A nanobody against a bacterial DUF4286 family protein

The starting design was a 121-residue nanobody (VHH) that sat across a helix of the target, a bacterial DUF4286 family protein, and the loop and strand that follow it.

Target sequence: MSTVYEVDLDLDAAIAEDYLAWLREHVAEILALPGFVDAQIQAVRDPAPASDRVRLCVSYRLDGPASLEAYLRDHAPRLRAQGMERFGGRFSASRRVMDILPR

Starting design: QVQLVESGGGLVQAGGSLRLSCAASGFTLSGYVIRWYRQAPGKEREWVAAILEAFGPTYYADSVKGRFTISRDNAKNTVYLQMNSLKPEDTAVYYCNVVSLQPNGVFRNYWGQGTQVTVSA

Modelled complex:
Amino acid sequence: MSTVYEVDLDLDAAIAEDYLAWLREHVAEILALPGFVDAQIQAVRDPAPASDRVRLCVSYRLDGPASLEAYLRDHAPRLRAQGMERFGGRFSASRRVMDILPR
Amino acid sequence: QVQLVESGGGLVQAGGSLRLSCAASGFTLSGYVIRWYRQAPGKEREWVAAILEAFGPTYYADSVKGRFTISRDNAKNTVYLQMNSLKPEDTAVYYCNVVSLQPNGVFRNYWGQGTQVTVSA
């Protein structure tokens, strides 16, 4: 059963270009971890963010919920700390987990 | 067009070693995530190992840790999987996989055709 892990990012527009360059490398690192199949980085168009903000959505597809649980236990604290260390206070993140329904 | 070609599979006795190669054409491996998967008969494809950049972090499935080593040689545009202390449970078709960031923000998977590894008791 495939699992979707979605990260919504609200960025200060002043850091958005640097954040996105870093984010591409960050997502690639995550895709090297067990159970991560693919990902997308999307900019939120609607609802439009305030003029001083940029909203991004990163969607990861995993091979199942056990792989996500392992990621959250073994890797997420370190990987989340990378963003905080580099951009702390200039962004926020919220997260959502979904299952892809069978056909 | 991106192509991945695996080689180095074969028949080996338990306890033996093999080195798999994955040669890439149509793109340069530098800056990509490269993974090895395997599929035994009647089973789902299973993640085995991954490497991010040359000399960068490597990751392994628990079932192969300490026995398998993934590496890449960017000058040869090739990724390797050194498999030591092989067990009959390692018998599978081994696939090379590359994940590439596309201009539209999608990370796309590319797969090789696979190479058979058979470990006899």

Structures and changes in binding all came from computational prediction, and none was measured at the bench. Numbering is sequential along each chain and follows no antibody scheme.

On the helix, binder Val33 in CDR1 lay against target Ala28 and Ala32. In CDR2, Ala50 met target Ala32, Leu52 covered target Ala28 and Glu29, and Tyr59 reached target Ala32 and Leu33. Framework Trp47 rested on target Pro34, while binder Arg35 hydrogen-bonded to the target backbone at Leu31, Phe36 and Val37.

In CDR3, Phe107 lay among target Val27, Ala28, Leu31, Ala39 and Ile41, Leu101 touched target Arg24, and Val106 touched target Gln40. The backbones of binder Gly105 and Phe107 paired with target Ile41 and Ala39 respectively, and binder Asn109 bonded to the backbone of target Val37. Each step made swaps in the best design so far, called the template.

Step 1. When A50V/L101N/F107L was introduced, predicted binding was greatly weakened. The model could not place the variant reliably. Binder Ala50 gained bulk beside target Ala32, Leu101 turned polar beside target Arg24, and Phe107 lost the ring that lay between helix and strand. Any of these could have been responsible.

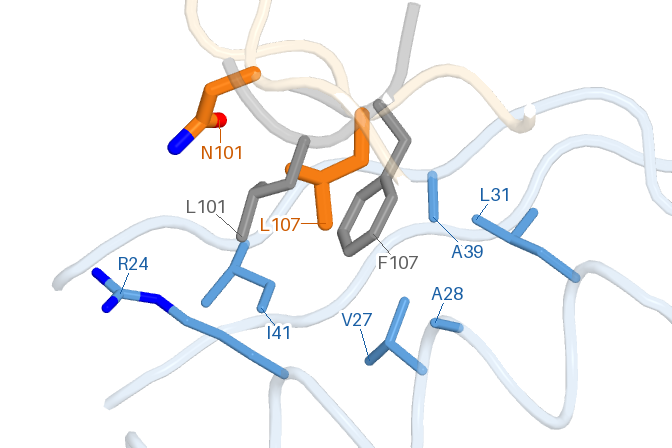
F107L and L101N are shown with target Arg24, Val27, Leu31, Ala39 and Ile41, with old side chains gray, new ones orange and target residues blue. The close-ups each come from a single predicted structure, whose polar contacts are dashed; a bond that most other predictions lack is treated as absent in the text.

Step 2. Modelled engagement of the target by the P57S variant stayed about the same. Neither proline nor serine kept a steady contact, which may explain the tolerance, although binder Tyr59 gained a hydrogen bond to target Glu29. The starting design remained the template.

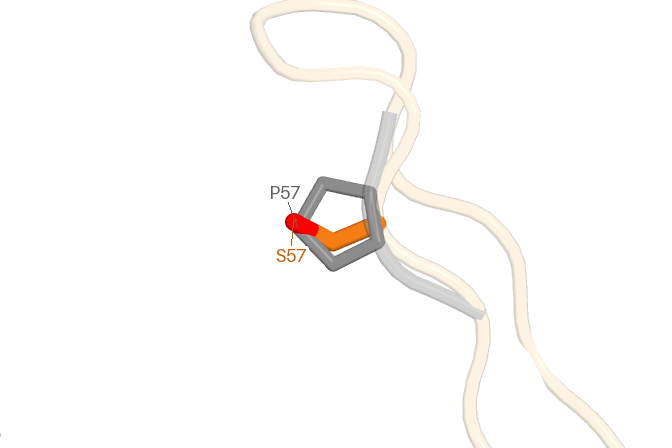
P57S is shown with no target residue near enough to draw.

Step 3. By the model's reckoning, G105D/N109Q gave a stronger binder, which became the template. Binder Gln109 kept the bond to the backbone of target Val37, but Asp105 lost the pairing with target Ile41. Binder Leu101 shifted from target Arg24 to Ala28, Val106 left target Gln40, and Phe107 left target Ala28. These changes, mostly losses, did not explain the gain.

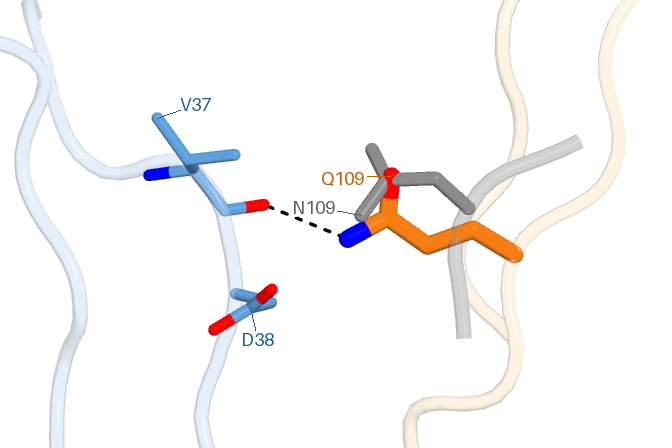
N109Q is shown beside target Val37 and Asp38.

Step 4. When Y59R/P103V was introduced, predicted binding fell sharply, and the swaps were dropped. No dependable pose emerged. Binder Tyr59 had covered target Ala32 and Leu33, a nonpolar patch that may suit charged arginine poorly. Binder Pro103 had no lasting contact but might have stiffened CDR3.

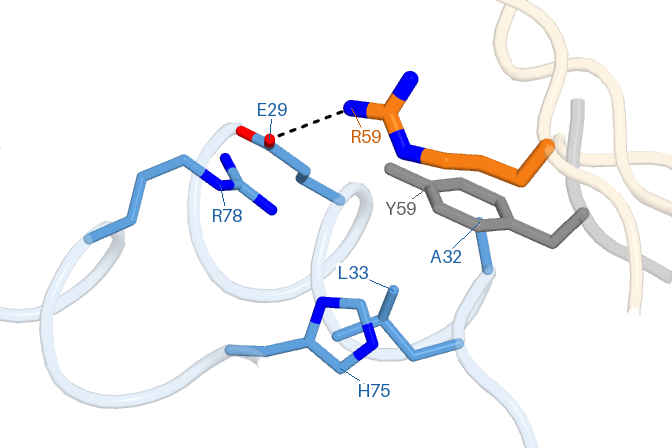
Y59R is shown with target Glu29, Ala32, Leu33, His75 and Arg78.

Step 5. Predicted engagement by the L101F variant intensified, and the swap was kept. Leucine had touched target Ala28, whereas phenylalanine reached target Glu25 as well. The broader ring probably buried more of the helix, including the nonpolar part of the glutamate side chain.

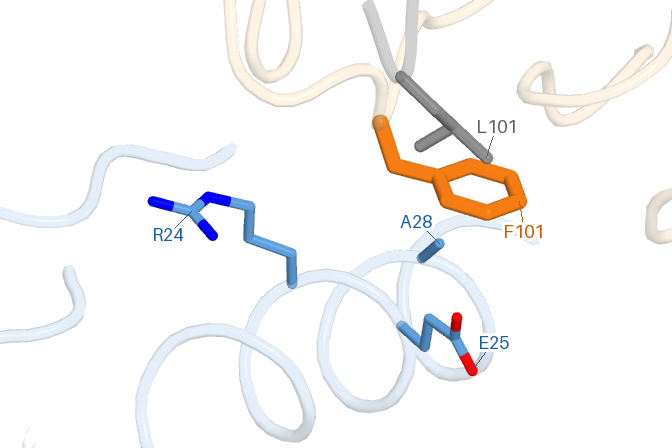
L101F is shown with target Arg24, Glu25 and Ala28.

Step 6. The model judged L52H/Y59I a far weaker binder than the template and found no convincing placement for it. Binder Leu52 had lain on target Ala28 and Glu29, and Tyr59 on target Ala32 and Leu33. The more polar histidine, the shorter isoleucine or both may have spoiled that fit.

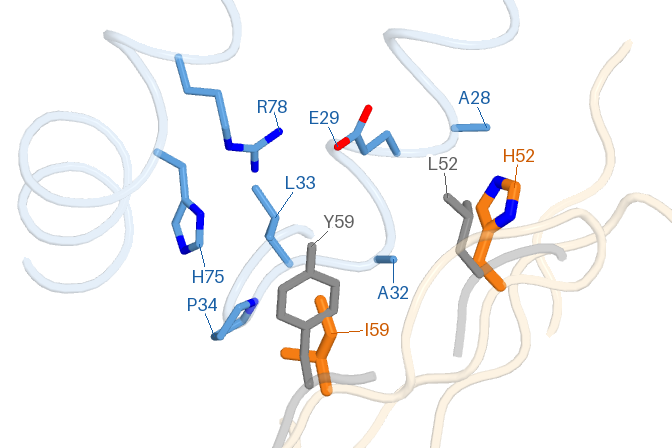
Y59I and L52H are shown with target Ala28, Glu29, Ala32, Leu33 and Pro34.

Step 7. When V33A/F55T was introduced, computed binding was much weaker, and the pose became uncertain. Binder Val33 had covered target Ala28 and Ala32, while Phe55 had no regular partner. That made the trimmed valine the likelier cause, though this step could not separate the two.

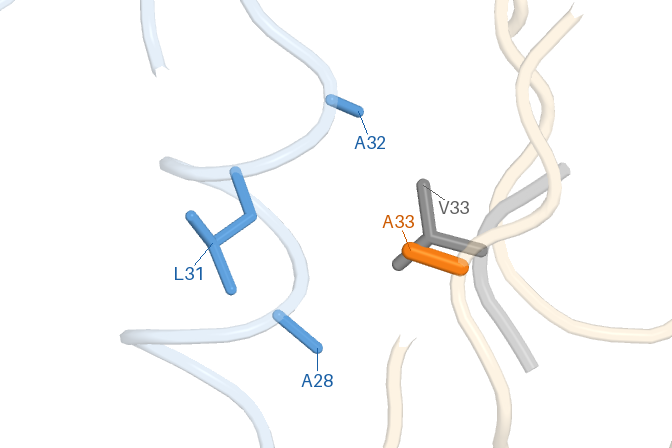
V33A is shown with target Ala28, Leu31 and Ala32.

Step 8. Modelled engagement by the F101Y/F107I variant waned steeply. Binder Phe107 had lain among target Arg24, Val27, Leu31, Ala39 and Ile41, but isoleucine sat along the strand at Asp38, Ala39 and Gln40. Binder Tyr101 left target Glu25, spread over Arg24, Val27, Ala28 and Leu31, and bonded to the helix backbone, while binder Val106 lost target Arg24. Tyrosine apparently took over part of the vacated site without making up for the rearrangement.

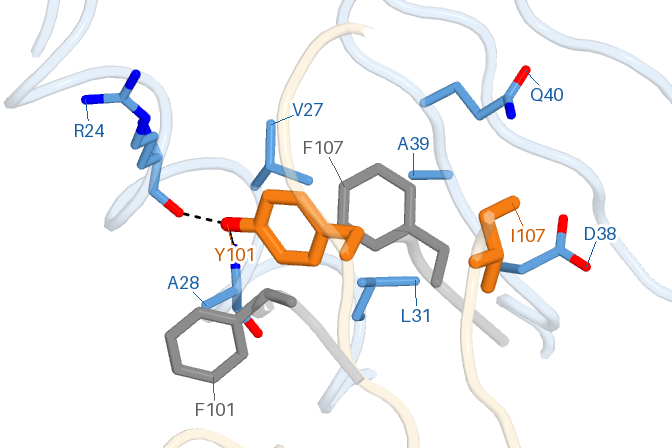
F107I and F101Y are shown with target Arg24, Val27, Leu31, Asp38, Ala39 and Gln40, with the old binder laid onto the new pose.

Step 9. By the model's reckoning, V33A/L52V was a weaker binder than the template. Binder Ala33 lost target Ala32 and only grazed Ala28, while Val52 kept target Glu29 but lost Ala28. The shorter side chains seemed to leave the helix less covered. Binder Glu53 also came near target Glu25, a potentially repulsive pairing.

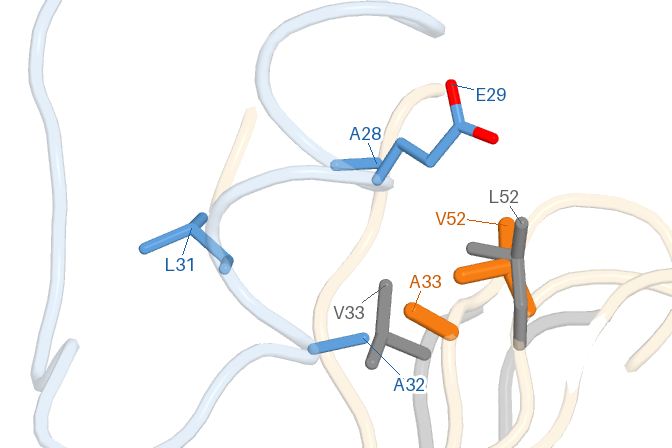
L52V and V33A are shown with target Ala28, Glu29, Leu31 and Ala32.

Step 10. When L52M/F101W/F107M was introduced, predicted binding dropped greatly. Binder Met52 kept leucine's contacts. Binder Trp101 moved from target Glu25 and Ala28 to Arg24, Val27 and Ile41, which position 107 gave up, leaving Met107 on target Ala28, Leu31 and Ala39. Both new CDR3 residues hydrogen-bonded to the target backbone, and binder Asp105 formed a salt bridge with target Arg24 as Val106 left it. The polar contacts apparently could not offset the altered packing.

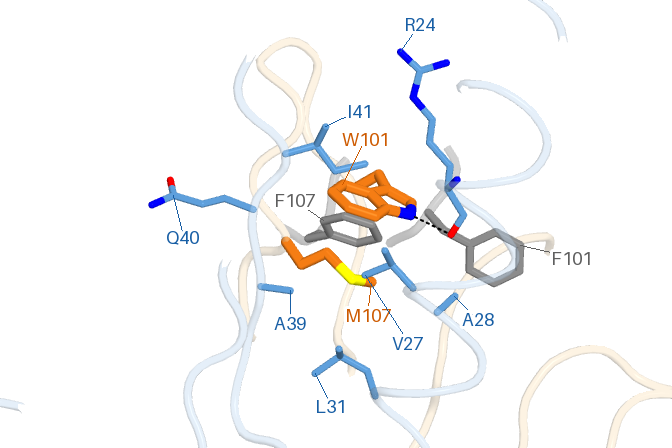
F107M and F101W are shown with target Arg24, Val27, Ala28, Leu31, Ala39 and Ile41.

Step 11. With V33A alone, predicted engagement waned sharply. Alanine lost target Ala32 and scarcely reached Ala28, and binder Phe101 came away from target Glu25. Valine's methyl groups probably filled the space over the two small target alanines. The contacts did not show why the loss was milder alongside L52V in step 9.

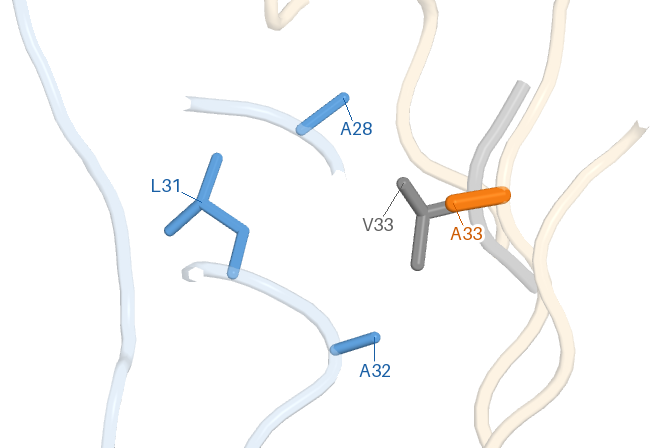
V33A is shown beside target Ala28, Leu31 and Ala32.

Step 12. The model rated G31D/A54L/P57S a stronger binder, and all three swaps entered the template. None of the old residues had held a steady contact. Binder Leu54 now rested on target Glu25, Ser57 brushed target Glu29, and the unchanged Phe55 settled on both glutamates, while binder Asp31 stayed without a partner. Wider CDR2 coverage of the helix was a plausible cause, but no single swap could be credited, and P57S alone had been neutral in the starting design.

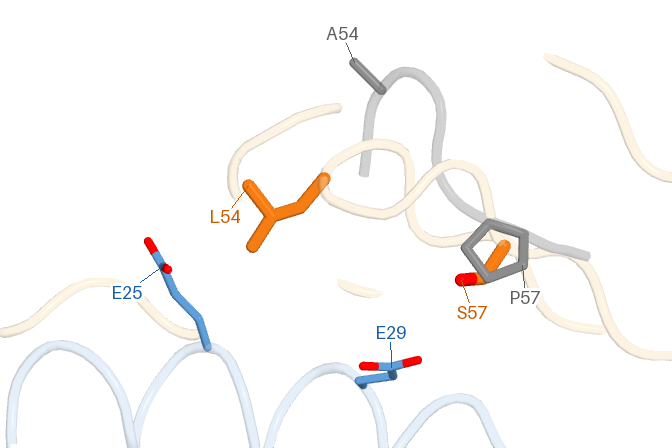
A54L and P57S are shown with target Glu25 and Glu29, with the old binder laid onto the new pose.

Step 13. When F55L/F107L was introduced, computed binding was greatly weakened. Binder Leu55 lost target Glu25 and only skimmed Glu29. Binder Leu107 kept target Val27, Ala39 and Ile41 but lost Arg24 and Leu31, and binder Pro103 also left target Arg24. Leucine, though hydrophobic, seemed too small to replace one or both rings.

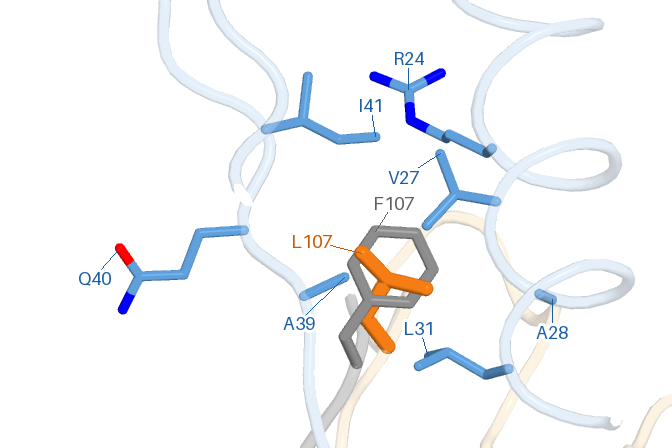
F107L is shown with target Arg24, Val27, Leu31, Ala39 and Ile41.

Step 14. Modelled engagement by the L52V/V99A variant fell far below the template's. Binder Val52 still met target Ala28 and Glu29, but Ala99 lost valine's faint contact with target Leu31. Binder Phe101 slid from target Glu25 and Ala28 to Val27, and Pro103 left target Arg24, suggesting a shifted CDR3. A hydrogen bond from binder Tyr59 to target Glu29 and a salt bridge from binder Asp105 to target Arg24 did not compensate.

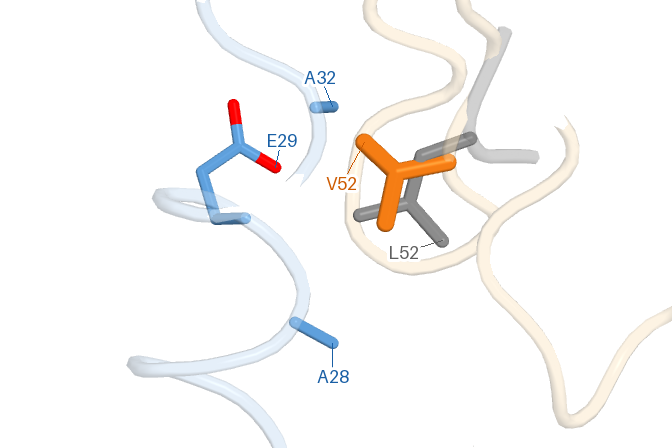
L52V is shown with target Ala28, Glu29 and Ala32.

Step 15. By the model's reckoning, V33A in this newer template gave a far weaker binder, with no trustworthy pose. The wider CDR2 contact evidently could not stand in for valine's fit against target Ala28 and Ala32.

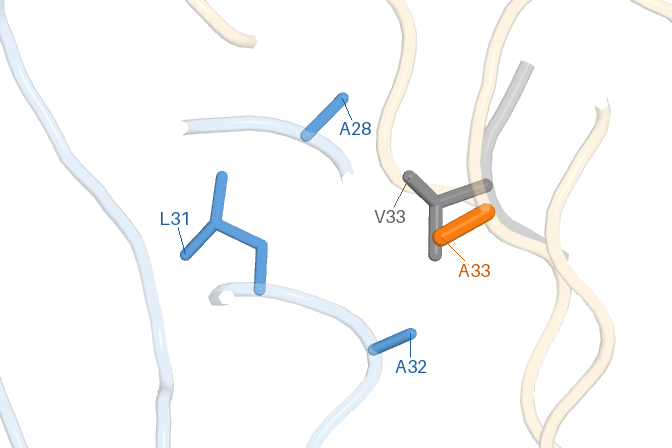
V33A is shown near target Ala28, Leu31 and Ala32.

Step 16. When V33A/L52V was introduced into the same template, predicted binding was much reduced. Binder Ala33 kept target Ala32 and Val52 kept target Glu29, but both lost target Ala28, which again appeared to need close cover. Binder Phe101 left target Glu25, while Tyr59 gained a hydrogen bond to target Glu29.

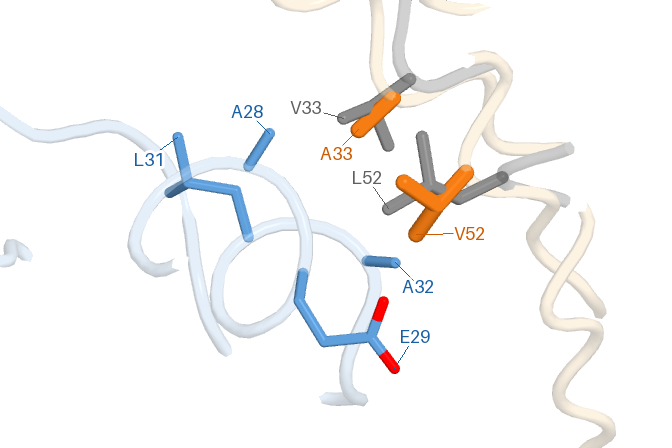
L52V and V33A are shown beside target Ala28, Glu29, Leu31 and Ala32.

Step 17. Predicted engagement by the V99A variant waned greatly, and the model could not settle on a pose. This swap alone might therefore have accounted for step 14. The light touch of binder Val99 on target Leu31 hardly explained so large a loss, so the valine may have braced CDR3 or neighbouring side chains.

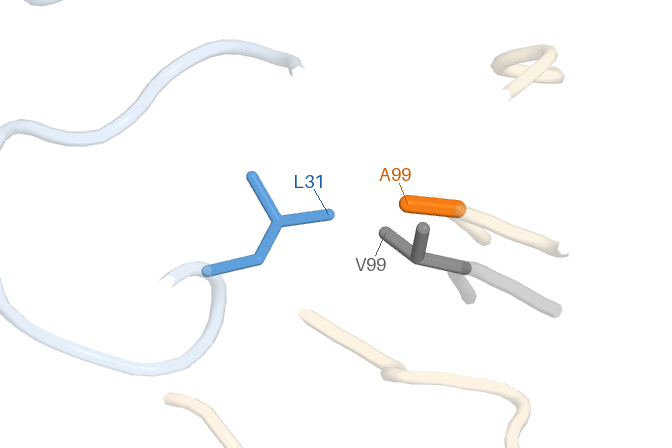
V99A is shown with target Leu31.

The best design was the template from step 12, carrying G31D/A54L/P57S/L101F/G105D/N109Q. It was predicted to bind far better than the start, and its interface was modelled with confidence.

Final design: QVQLVESGGGLVQAGGSLRLSCAASGFTLSDYVIRWYRQAPGKEREWVAAILELFGSTYYADSVKGRFTISRDNAKNTVYLQMNSLKPEDTAVYYCNVVSFQPNDVFRQYWGQGTQVTVSA

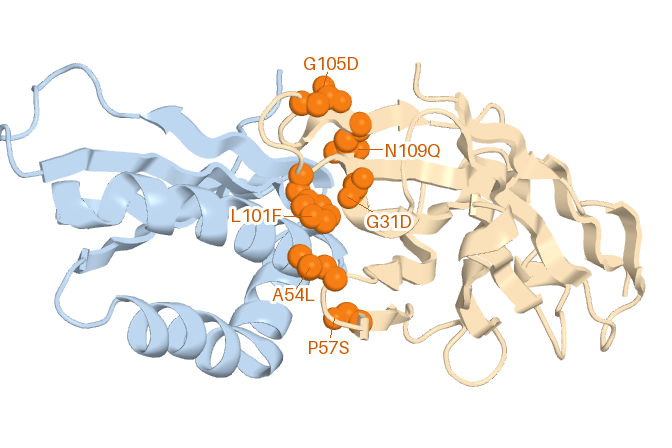
The final complex is shown with the target pale blue, the binder pale orange and the side chains that differ from the start as orange spheres.

The predictions favored close, largely nonpolar cover of the target helix. That meant binder Val33 over target Ala28 and Ala32, flanked by Ala50, Leu52 and Tyr59, with the large side chains of Leu54, Phe55 and Phe101 extending over target Glu25 and Glu29. Binder Phe107 bridged helix and strand, Pro103 and Val106 met target Arg24, and Trp47 covered target Pro34. Binder Arg35 and Gln109 supplied hydrogen bonds to the target backbone, though Arg35, like Trp47, was never varied.

The clearest preferences, from single swaps, were for valine over alanine at binder positions 33 and 99, and phenylalanine over leucine at 101. Every variant that replaced binder Leu52, Phe55, Tyr59 or Phe107 also fared worse, but always with other swaps present. Overall, the predictions disfavored shrinking the side chains at or beside the interface, and new hydrogen bonds or salt bridges did not rescue designs whose packing was disturbed.